Engineer: The target is a fluoroacetyl-CoA-specific thioesterase-like domain-containing protein from Eubacteriales: MELKKALEEGMSLTIQKKVTIDDAALHYGSGKIQDLFATPRLVALMIEASTQLIDGPLPEGYVSVGHHFEVDHFKPTLVGATVTIEVKISKVVDNRYTLDMNAYDEFGPIGSGQHTRSIVDYKILVKRAQDRERAGK

The starting design is an 88-residue minibinder: GIEEPVKQFIESGTMKPEMTDKIEAFVLSLIDNKEMEAKDKKKLFKKFLKDNGVNITDKEVASVLLVLIILLMNERWGRGEEPDYGGQ

The two are predicted to dock like this:
């Protein structure tokens, strides 16, 4: 399989999502916050954007895997609003990629974070998980 | 495991086993240099290829180096020489 393009610092990707009830805080935590965009869903969208940016050009059998994540979610967003997620490769060390992430709604910034992913062989990743299970009995 | 990406980007000459070993050893030396920035690793790799009779574009250098780093890091990881990963 051919490599589609090289991954470099400065490459970025933007995604948007209209917030639905499935994205609401009702489904996470205590369930007492019903109509606001949930922090776990912000995290999921940031990871989605990061994997769309990194995994697209990868050779067959390779994926990126996350191993560090930081986020601040500092403004509430109502169900029905649109959120925008921007991720950007800010550092590359061999197969390890650091992404700076920003989130917005129609009224301005709502969150920011940093995420680290490494490009790995999927079969080795699964084998390592299987080996852990056997050793742990 | 690195032979096919190198062959795809080299336009001339015979790819002998010793050239593959040279490329692998050189890229491993770049991986072992944890303080060198990615842009400098690309420059050194391009020079290495040129010194060994391989002329490729800056985009081709970046792509070939990325593939080689991925393959070699994952071989090293498979042997237990790198930390494990736990997330998505």
């Amino acid at each position: 399989m051919e490599l589609k393009k090289a991954l470099e610092e400065g490459m970025s990707l933007t995604i948007q999502k209209k917030v639905t009830i499935d994205d609401a805080a009702l489904h996470y935590g205590s369930g007492k916050i019903q109509d606001l965009f949930a922090t776990p869903r912000l995290v999921a969208l940031m990871i989605e954007a990061s994997t769309q940016l990194i995994d697209g050009p990868l050779p067959e059998g390779y994926v990126s895997v996350g191993h560090h994540f930081e986020v601040d979610h500092f403004k509430p967003t109502l169900v029905g609003a649109t959120v925008t997620i921007e991720v950007k490769i800010s550092k590359v060390v061999d197969n390890r990629y650091t992404l700076d992430m920003n989130a917005y709604d129609e009224f301005g910034p709502i969150g920011s974070g940093q995420h680290t992913r490494s490009i790995v062989d999927y079969k080795i990743l699964v084998k390592r998980a299987q080996d852990r299970e056997r050793a742990g009995k | 495991g690195i032979e096919e990406p190198v062959k795809q980007f080299i336009e001339s000459g015979t790819m002998k086993p010793e050239m593959t070993d040279k490329i692998e050893a050189f890229v491993l030396s770049l991986i072992d240099n944890k303080e060198m920035e990615a842009k400098d690793k690309k420059k050194l790799f391009k020079k290495f290829l040129k010194d060994n009779g391989v002329n490729i574009t800056d985009k081709e250098v970046a792509s070939v180096l990325l593939v080689l780093i991925i393959l070699l890091m994952n071989e090293r990881w498979g042997r237990g020489e790198e930390p494990d990963y736990g997330g998505q």

Where do they meet?

Analyst: The binder's fourth helix lies across target Leu3, Leu7, Tyr62 and Ile119, reaching the target helix that carries Arg128. Binder lysines pair with target Glu8 and Asp94, and the binder's tail rests near target Val65. All structures and outcomes here come from computational prediction, not from experiment.

Engineer: Call the best design so far the template, and compare each variant with it. What does binder Gly80 to Arg do?

Analyst: It is expected to reduce affinity. This loop glycine only grazes target Arg128, and with arginine the binder cannot be placed reliably. Charge repulsion or lost backbone freedom could be responsible.

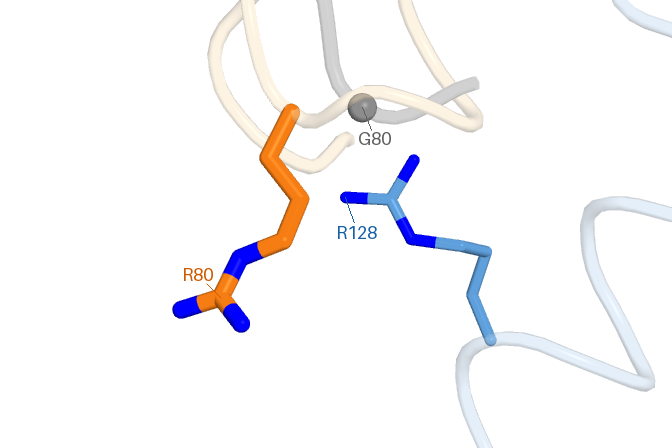
Binder Gly80 (gray) to Arg (orange), with target Arg128 (blue). Only one of the repeated predictions is pictured each time, with dashes for its possible hydrogen bonds; a bond that most other predictions lack is treated as absent in the text.

Engineer: What about Leu30 to Phe, Met73 to Phe and Tyr85 to Arg together?

Analyst: Predicted affinity is about the same, so the template stays. Phe30 brushes target Asp94, and Phe73 meets target Asn95 as methionine does. Arg85 trades the tyrosine's packing against target Val65, His67, Ser118 and Val120 for a backbone hydrogen bond to His67, while binder Asp84 loses its salt bridge to target Arg128.

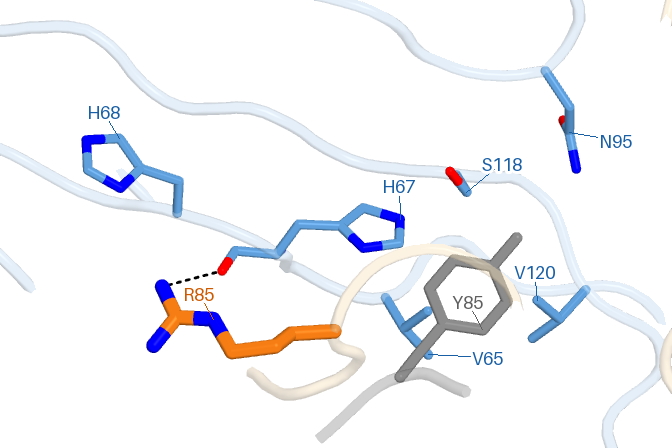
Tyr85 to Arg, with target Val65, His67, Ser118 and Val120.

Engineer: And Ile70 to Trp, in the fourth helix?

Analyst: Affinity is expected to hold level, and the change is not kept. Isoleucine sits against target Tyr62 and Ile119. Tryptophan gives up Tyr62 but reaches target Leu3, Leu7, Leu58, Pro59 and Asn95 and hydrogen-bonds to Tyr97. A wider footprint need not be a better fit.

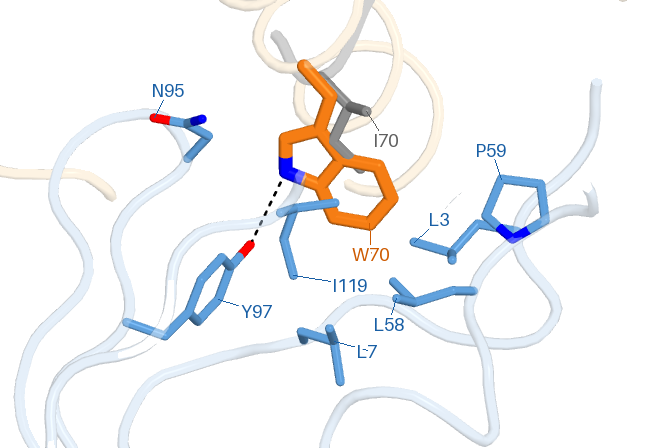
Ile70 to Trp, with target Leu3, Leu7, Leu58, Tyr97 and Ile119.

Engineer: How does Gln8 to His fare?

Analyst: It leaves predicted affinity essentially unchanged, and the template stands. Neither residue at this first-helix position holds a consistent contact with the target.

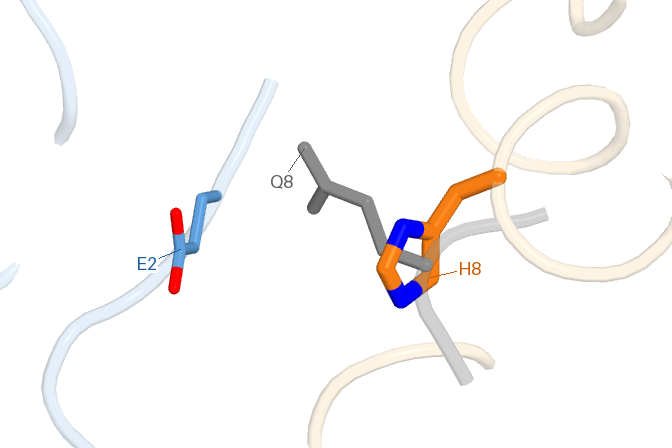
Gln8 to His, with target Glu2.

Engineer: What happens with Gly87 to Ala, in the tail?

Analyst: No real shift in affinity is expected, so glycine stays. Its backbone hydrogen bond with target Gly66 gives way to faint contact with target Val65 and Gly66, suggesting that the bond contributes little.

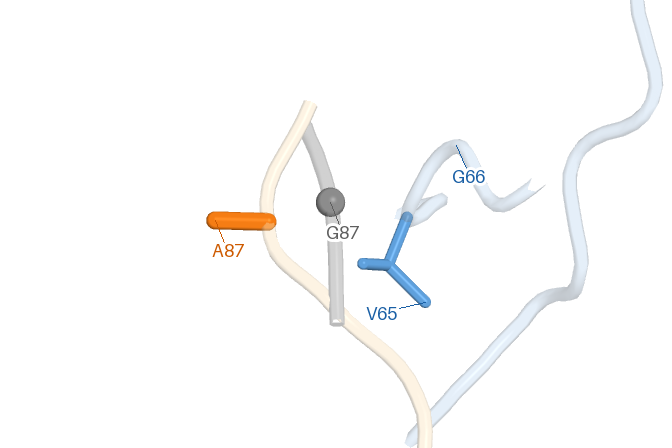
Gly87 to Ala, with target Val65 and Gly66.

Engineer: And Val64 to Leu?

Analyst: This is expected to enhance affinity, and the variant becomes the template. The contacts do not explain why: neither side chain at this fourth-helix position engages the target steadily here, and binder Gly87 loses its bond to target Gly66. Leucine generally suits helices better than valine, so it may steady the binder.

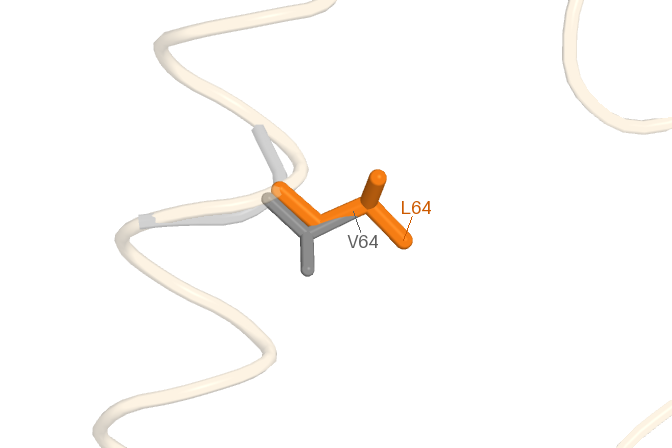
Val64 to Leu, with no target residue near enough to show.

Engineer: What does Asn74 to Lys do on that template?

Analyst: It is expected to reduce affinity greatly. From the fourth helix, asparagine hydrogen-bonds to the backbone of target Ile119 and Asp121 and rests against Val120. With lysine, no dependable binding arrangement emerges. A short amide can both donate and accept hydrogen bonds along a strand, which a long, charged amine probably cannot reproduce.

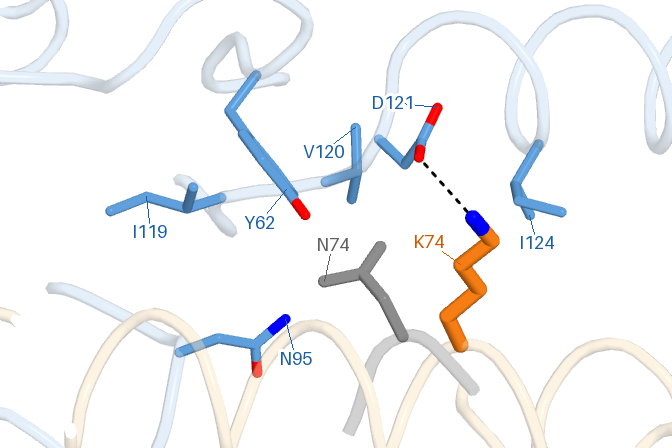
Asn74 to Lys, with target Ile119, Val120 and Asp121.

Engineer: How about Leu71 to Ile, Gly78 to Ala and Gly87 to Ala?

Analyst: Together they are expected to enhance affinity, and all three enter the template. In the fourth helix, glancing contacts become firmer ones, Ile71 with target Met1 and Ala78 with target Ile124. Ala87 loses the glycine's faint contact with target His67. Alanine at 78 may also stabilize the helix, but no single change can take the credit.

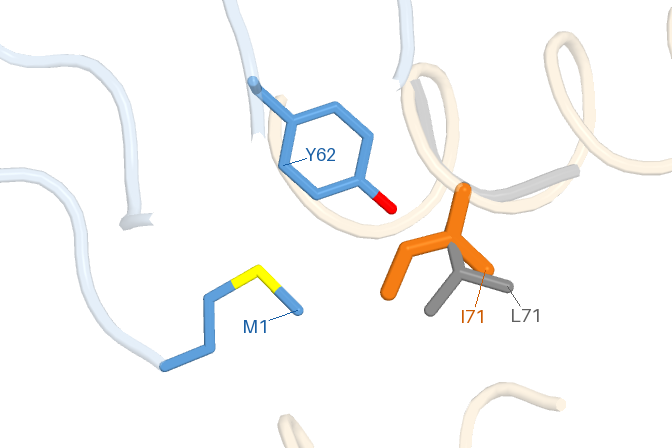
Leu71 to Ile, with target Met1 and Tyr62.

Engineer: And Ile31 to Trp, Leu66 to Arg and Gly80 to Pro?

Analyst: That combination is expected to reduce affinity sharply. Leu66, in the fourth helix, nestles against target Leu3, Ala6 and Leu7, whereas arginine keeps only Ala6. Trp31 still meets target Asp94, and Pro80 still skims target Arg128. Binder Arg79 and Glu82 gain backbone hydrogen bonds to that arginine, while binder Ala38 leaves target Val92. A charge in a hydrophobic patch is a plausible cause, though it is not isolated.

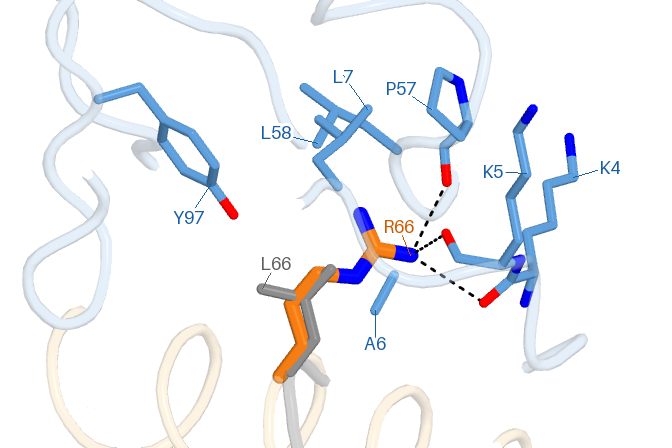
Leu66 to Arg, with target Ala6, Leu7, Leu58 and Tyr97.

Engineer: What about binder Lys42 to Arg, Ala62 to Tyr and Trp77 to Glu?

Analyst: This variant is expected to reduce affinity. Arg42 keeps the salt bridge to target Glu8, and the new tyrosine lies against target Leu3, Ala6 and Leu7, though binder Val67 and Ile71 lose their hold on the target's N-terminus. Glu77 forms salt bridges with target Arg96 and Arg128 but gives up the tryptophan's packing across target Val120, Ile124, Leu125 and Arg128. The new contacts may not repay the loss of that broad ring.

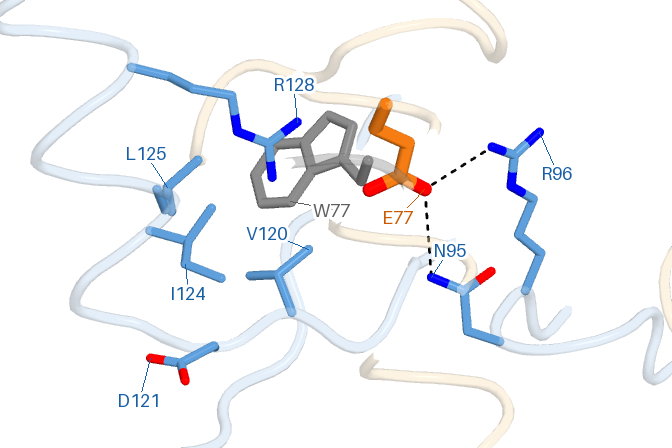
Trp77 to Glu, with target Arg96, Val120, Ile124, Leu125 and Arg128.

Engineer: And Ile69 to Lys, Ile70 to Gln and Trp77 to Tyr?

Analyst: They are expected to reduce affinity greatly, and the binder's placement becomes uncertain. In the template, Ile69 touches target Asp94, Ile70 meets target Tyr62 and Ile119, and Trp77 covers the patch around target Ile124. Making this helix face more polar probably undermines its packing, but the changes cannot be judged separately.

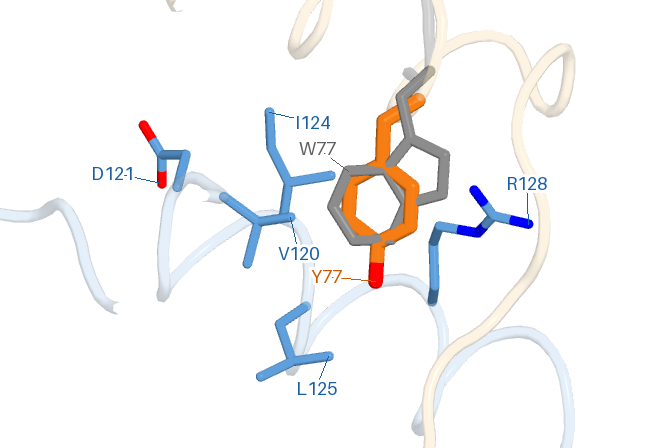
Trp77 to Tyr, with target Val120, Ile124, Leu125 and Arg128.

Engineer: What comes of Pro5 to Leu, Leu66 to Ile and Asn74 to Glu?

Analyst: A large reduction in affinity is expected, with no trustworthy model of the complex. In the template, Pro5 only grazes target Met1, Leu66 covers target Leu3, Ala6 and Leu7, and Asn74 bonds to the target backbone. Glutamate's charged side chain cannot donate a hydrogen bond, which makes it a suspect, although the other changes may contribute.

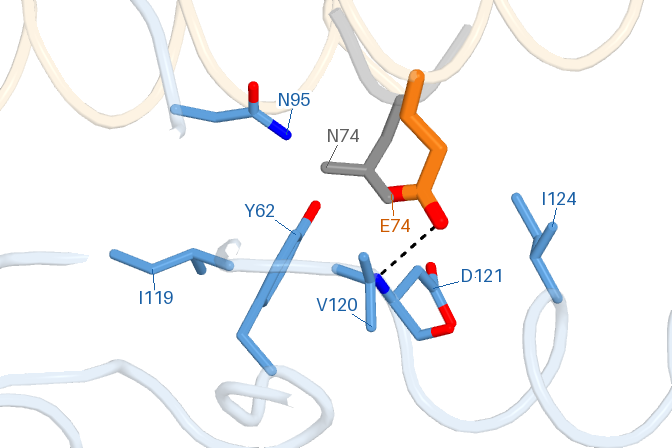
Asn74 to Glu, with target Ile119, Val120 and Asp121.

Engineer: And Leu66 to Phe?

Analyst: It is expected to enhance affinity greatly, and it joins the template. The ring keeps target Ala6 and Leu7 and exchanges Leu3 for Ile119, perhaps filling the hydrophobic space between loop and strand more fully. Binder Ser63 gains a hydrogen bond to the backbone of target Lys4, and binder Asn74 meets target Tyr62. Target Met1 shifts from binder Val67 and Ile71 to Pro5.

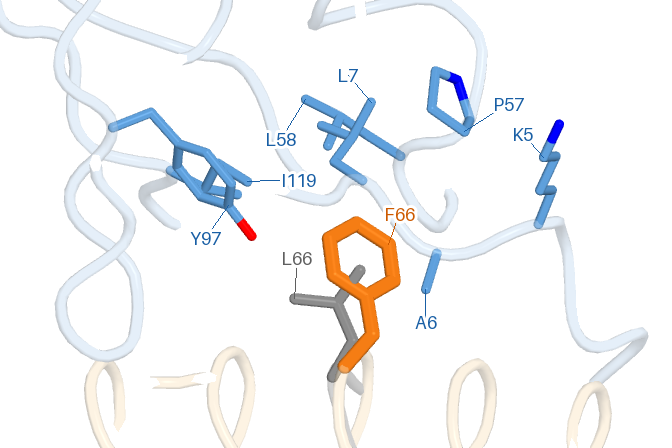
Leu66 to Phe, with target Ala6, Leu7 and Ile119.

Engineer: What does Asn74 to Gly do?

Analyst: It is expected to reduce affinity. Glycine loses the hydrogen bonds to target Ile119 and Asp121 and the packing against Tyr62 and Val120, and binder Phe66 slips off target Ile119. Since removing the side chain hurts, as lengthening it does, the amide's particular fit seems to matter.

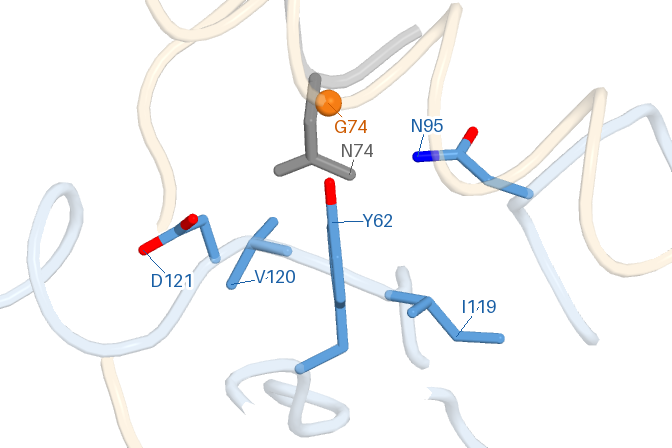
Asn74 to Gly, with target Tyr62, Ile119, Val120 and Asp121.

Engineer: How about Gln8 to Met?

Analyst: Expected affinity hardly moves, and the template is unchanged. Glutamine lightly touches target Met1 and Leu3, while methionine settles against Leu3. Elsewhere, binder Lys34 loses its salt bridge to target Asp94. As with histidine, the position appears tolerant.

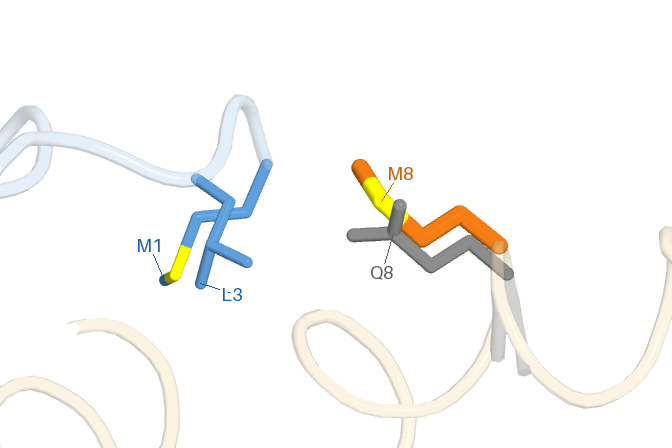
Gln8 to Met, with target Met1 and Leu3.

Engineer: And Tyr85 to Asn?

Analyst: Affinity is predicted to stay similar, so tyrosine remains. Asparagine gives up target Val65 and His67, keeps Val120, and hydrogen-bonds with Asn95 and Ser118. The tail also gains hydrogen bonds to target Gly66 and Arg117, so polar contacts may compensate for the ring.

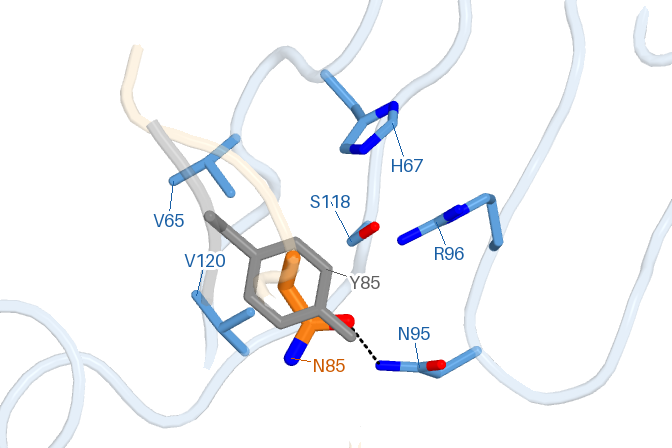
Tyr85 to Asn, with target Val65, His67, Asn95, Ser118 and Val120.

Engineer: What about Leu30 to Phe, Ser63 to Gln and Asp84 to Pro?

Analyst: The set is expected to reduce affinity. Gln63, in the fourth helix, touches target Leu3 and Lys4 but lacks serine's hydrogen bond to the Lys4 backbone. Phe30 brushes target Asp94, which loses its salt bridge with binder Lys34, and position 84 engages the target in neither form. Either lost interaction could matter.

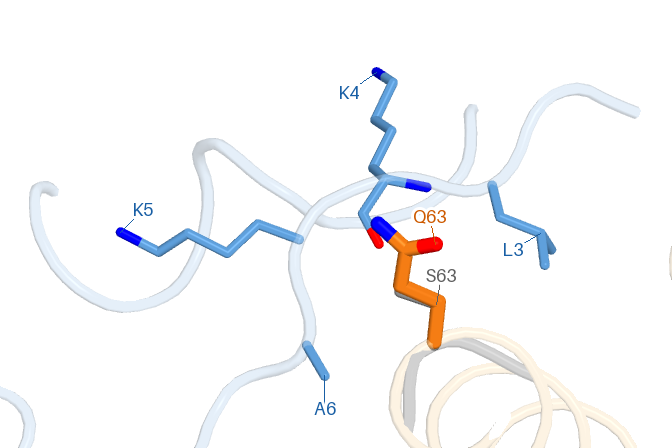
Ser63 to Gln, with target Leu3, Lys4, Lys5 and Ala6.

Engineer: And Ser63 to Asp?

Analyst: It is expected to leave affinity about level, and is not adopted. Aspartate lies along target Leu3, Lys4 and Lys5 and bonds to the backbone of Ala6 in place of Lys4. A short polar residue that reaches this loop's backbone may be enough.

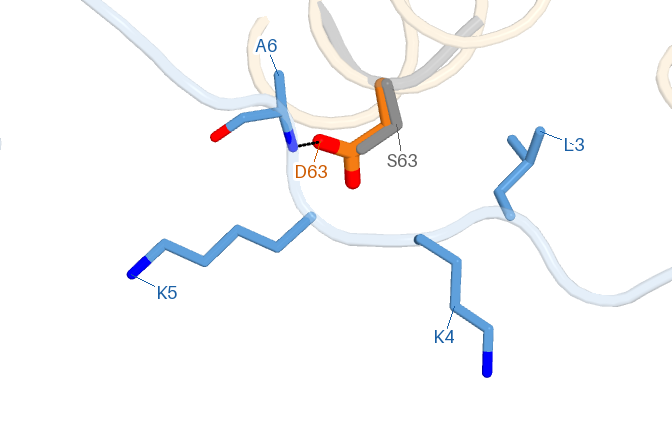
Ser63 to Asp, with target Leu3, Lys4, Lys5 and Ala6.

Engineer: Which design is best overall?

Analyst: The template carrying Val64 to Leu, Leu66 to Phe, Leu71 to Ile, Gly78 to Ala and Gly87 to Ala. These changes are expected to enhance affinity greatly over the start, and the interface is modelled with confidence. Its sequence is: GIEEPVKQFIESGTMKPEMTDKIEAFVLSLIDNKEMEAKDKKKLFKKFLKDNGVNITDKEVASLLFVLIIILMNERWARGEEPDYGAQ

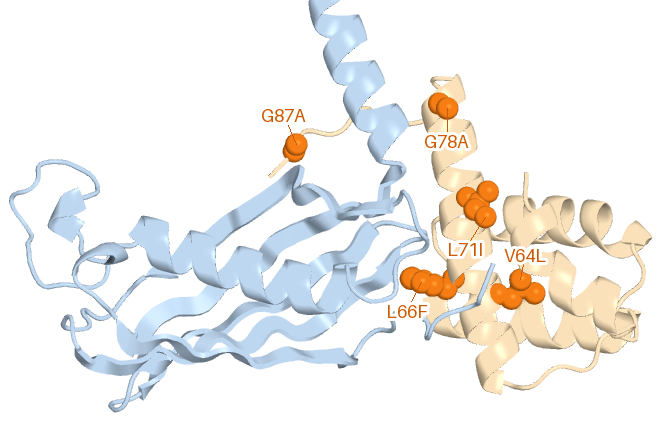
The final complex, with the target pale blue, the binder pale orange and side chains that differ from the start as orange spheres.

Engineer: So what does this target want from a binder?

Analyst: The predictions favor a largely hydrophobic fourth helix with a precise polar anchor. Position 66 does best with phenylalanine, spanning target Ala6, Leu7 and Ile119, and position 74 with asparagine, bonded to the target strand's backbone. Position 70 accepts isoleucine or tryptophan, and 63 serine or aspartate. Leucine is preferred to valine at 64, and in the final design it touches target Leu3. Binder Trp77, Ile71 and Ala78 look worth keeping, though the evidence comes only from combined changes.

Around that core, binder Lys34 and Lys41 pair with target Asp94, and binder Lys42 with target Glu8, while binder positions 8, 85 and 87 tolerate the changes tried. The predictions argue against replacing Asn74 or putting arginine at 80. Less directly, they disfavor charge at 66 or 77 and a more polar face around 69 and 70.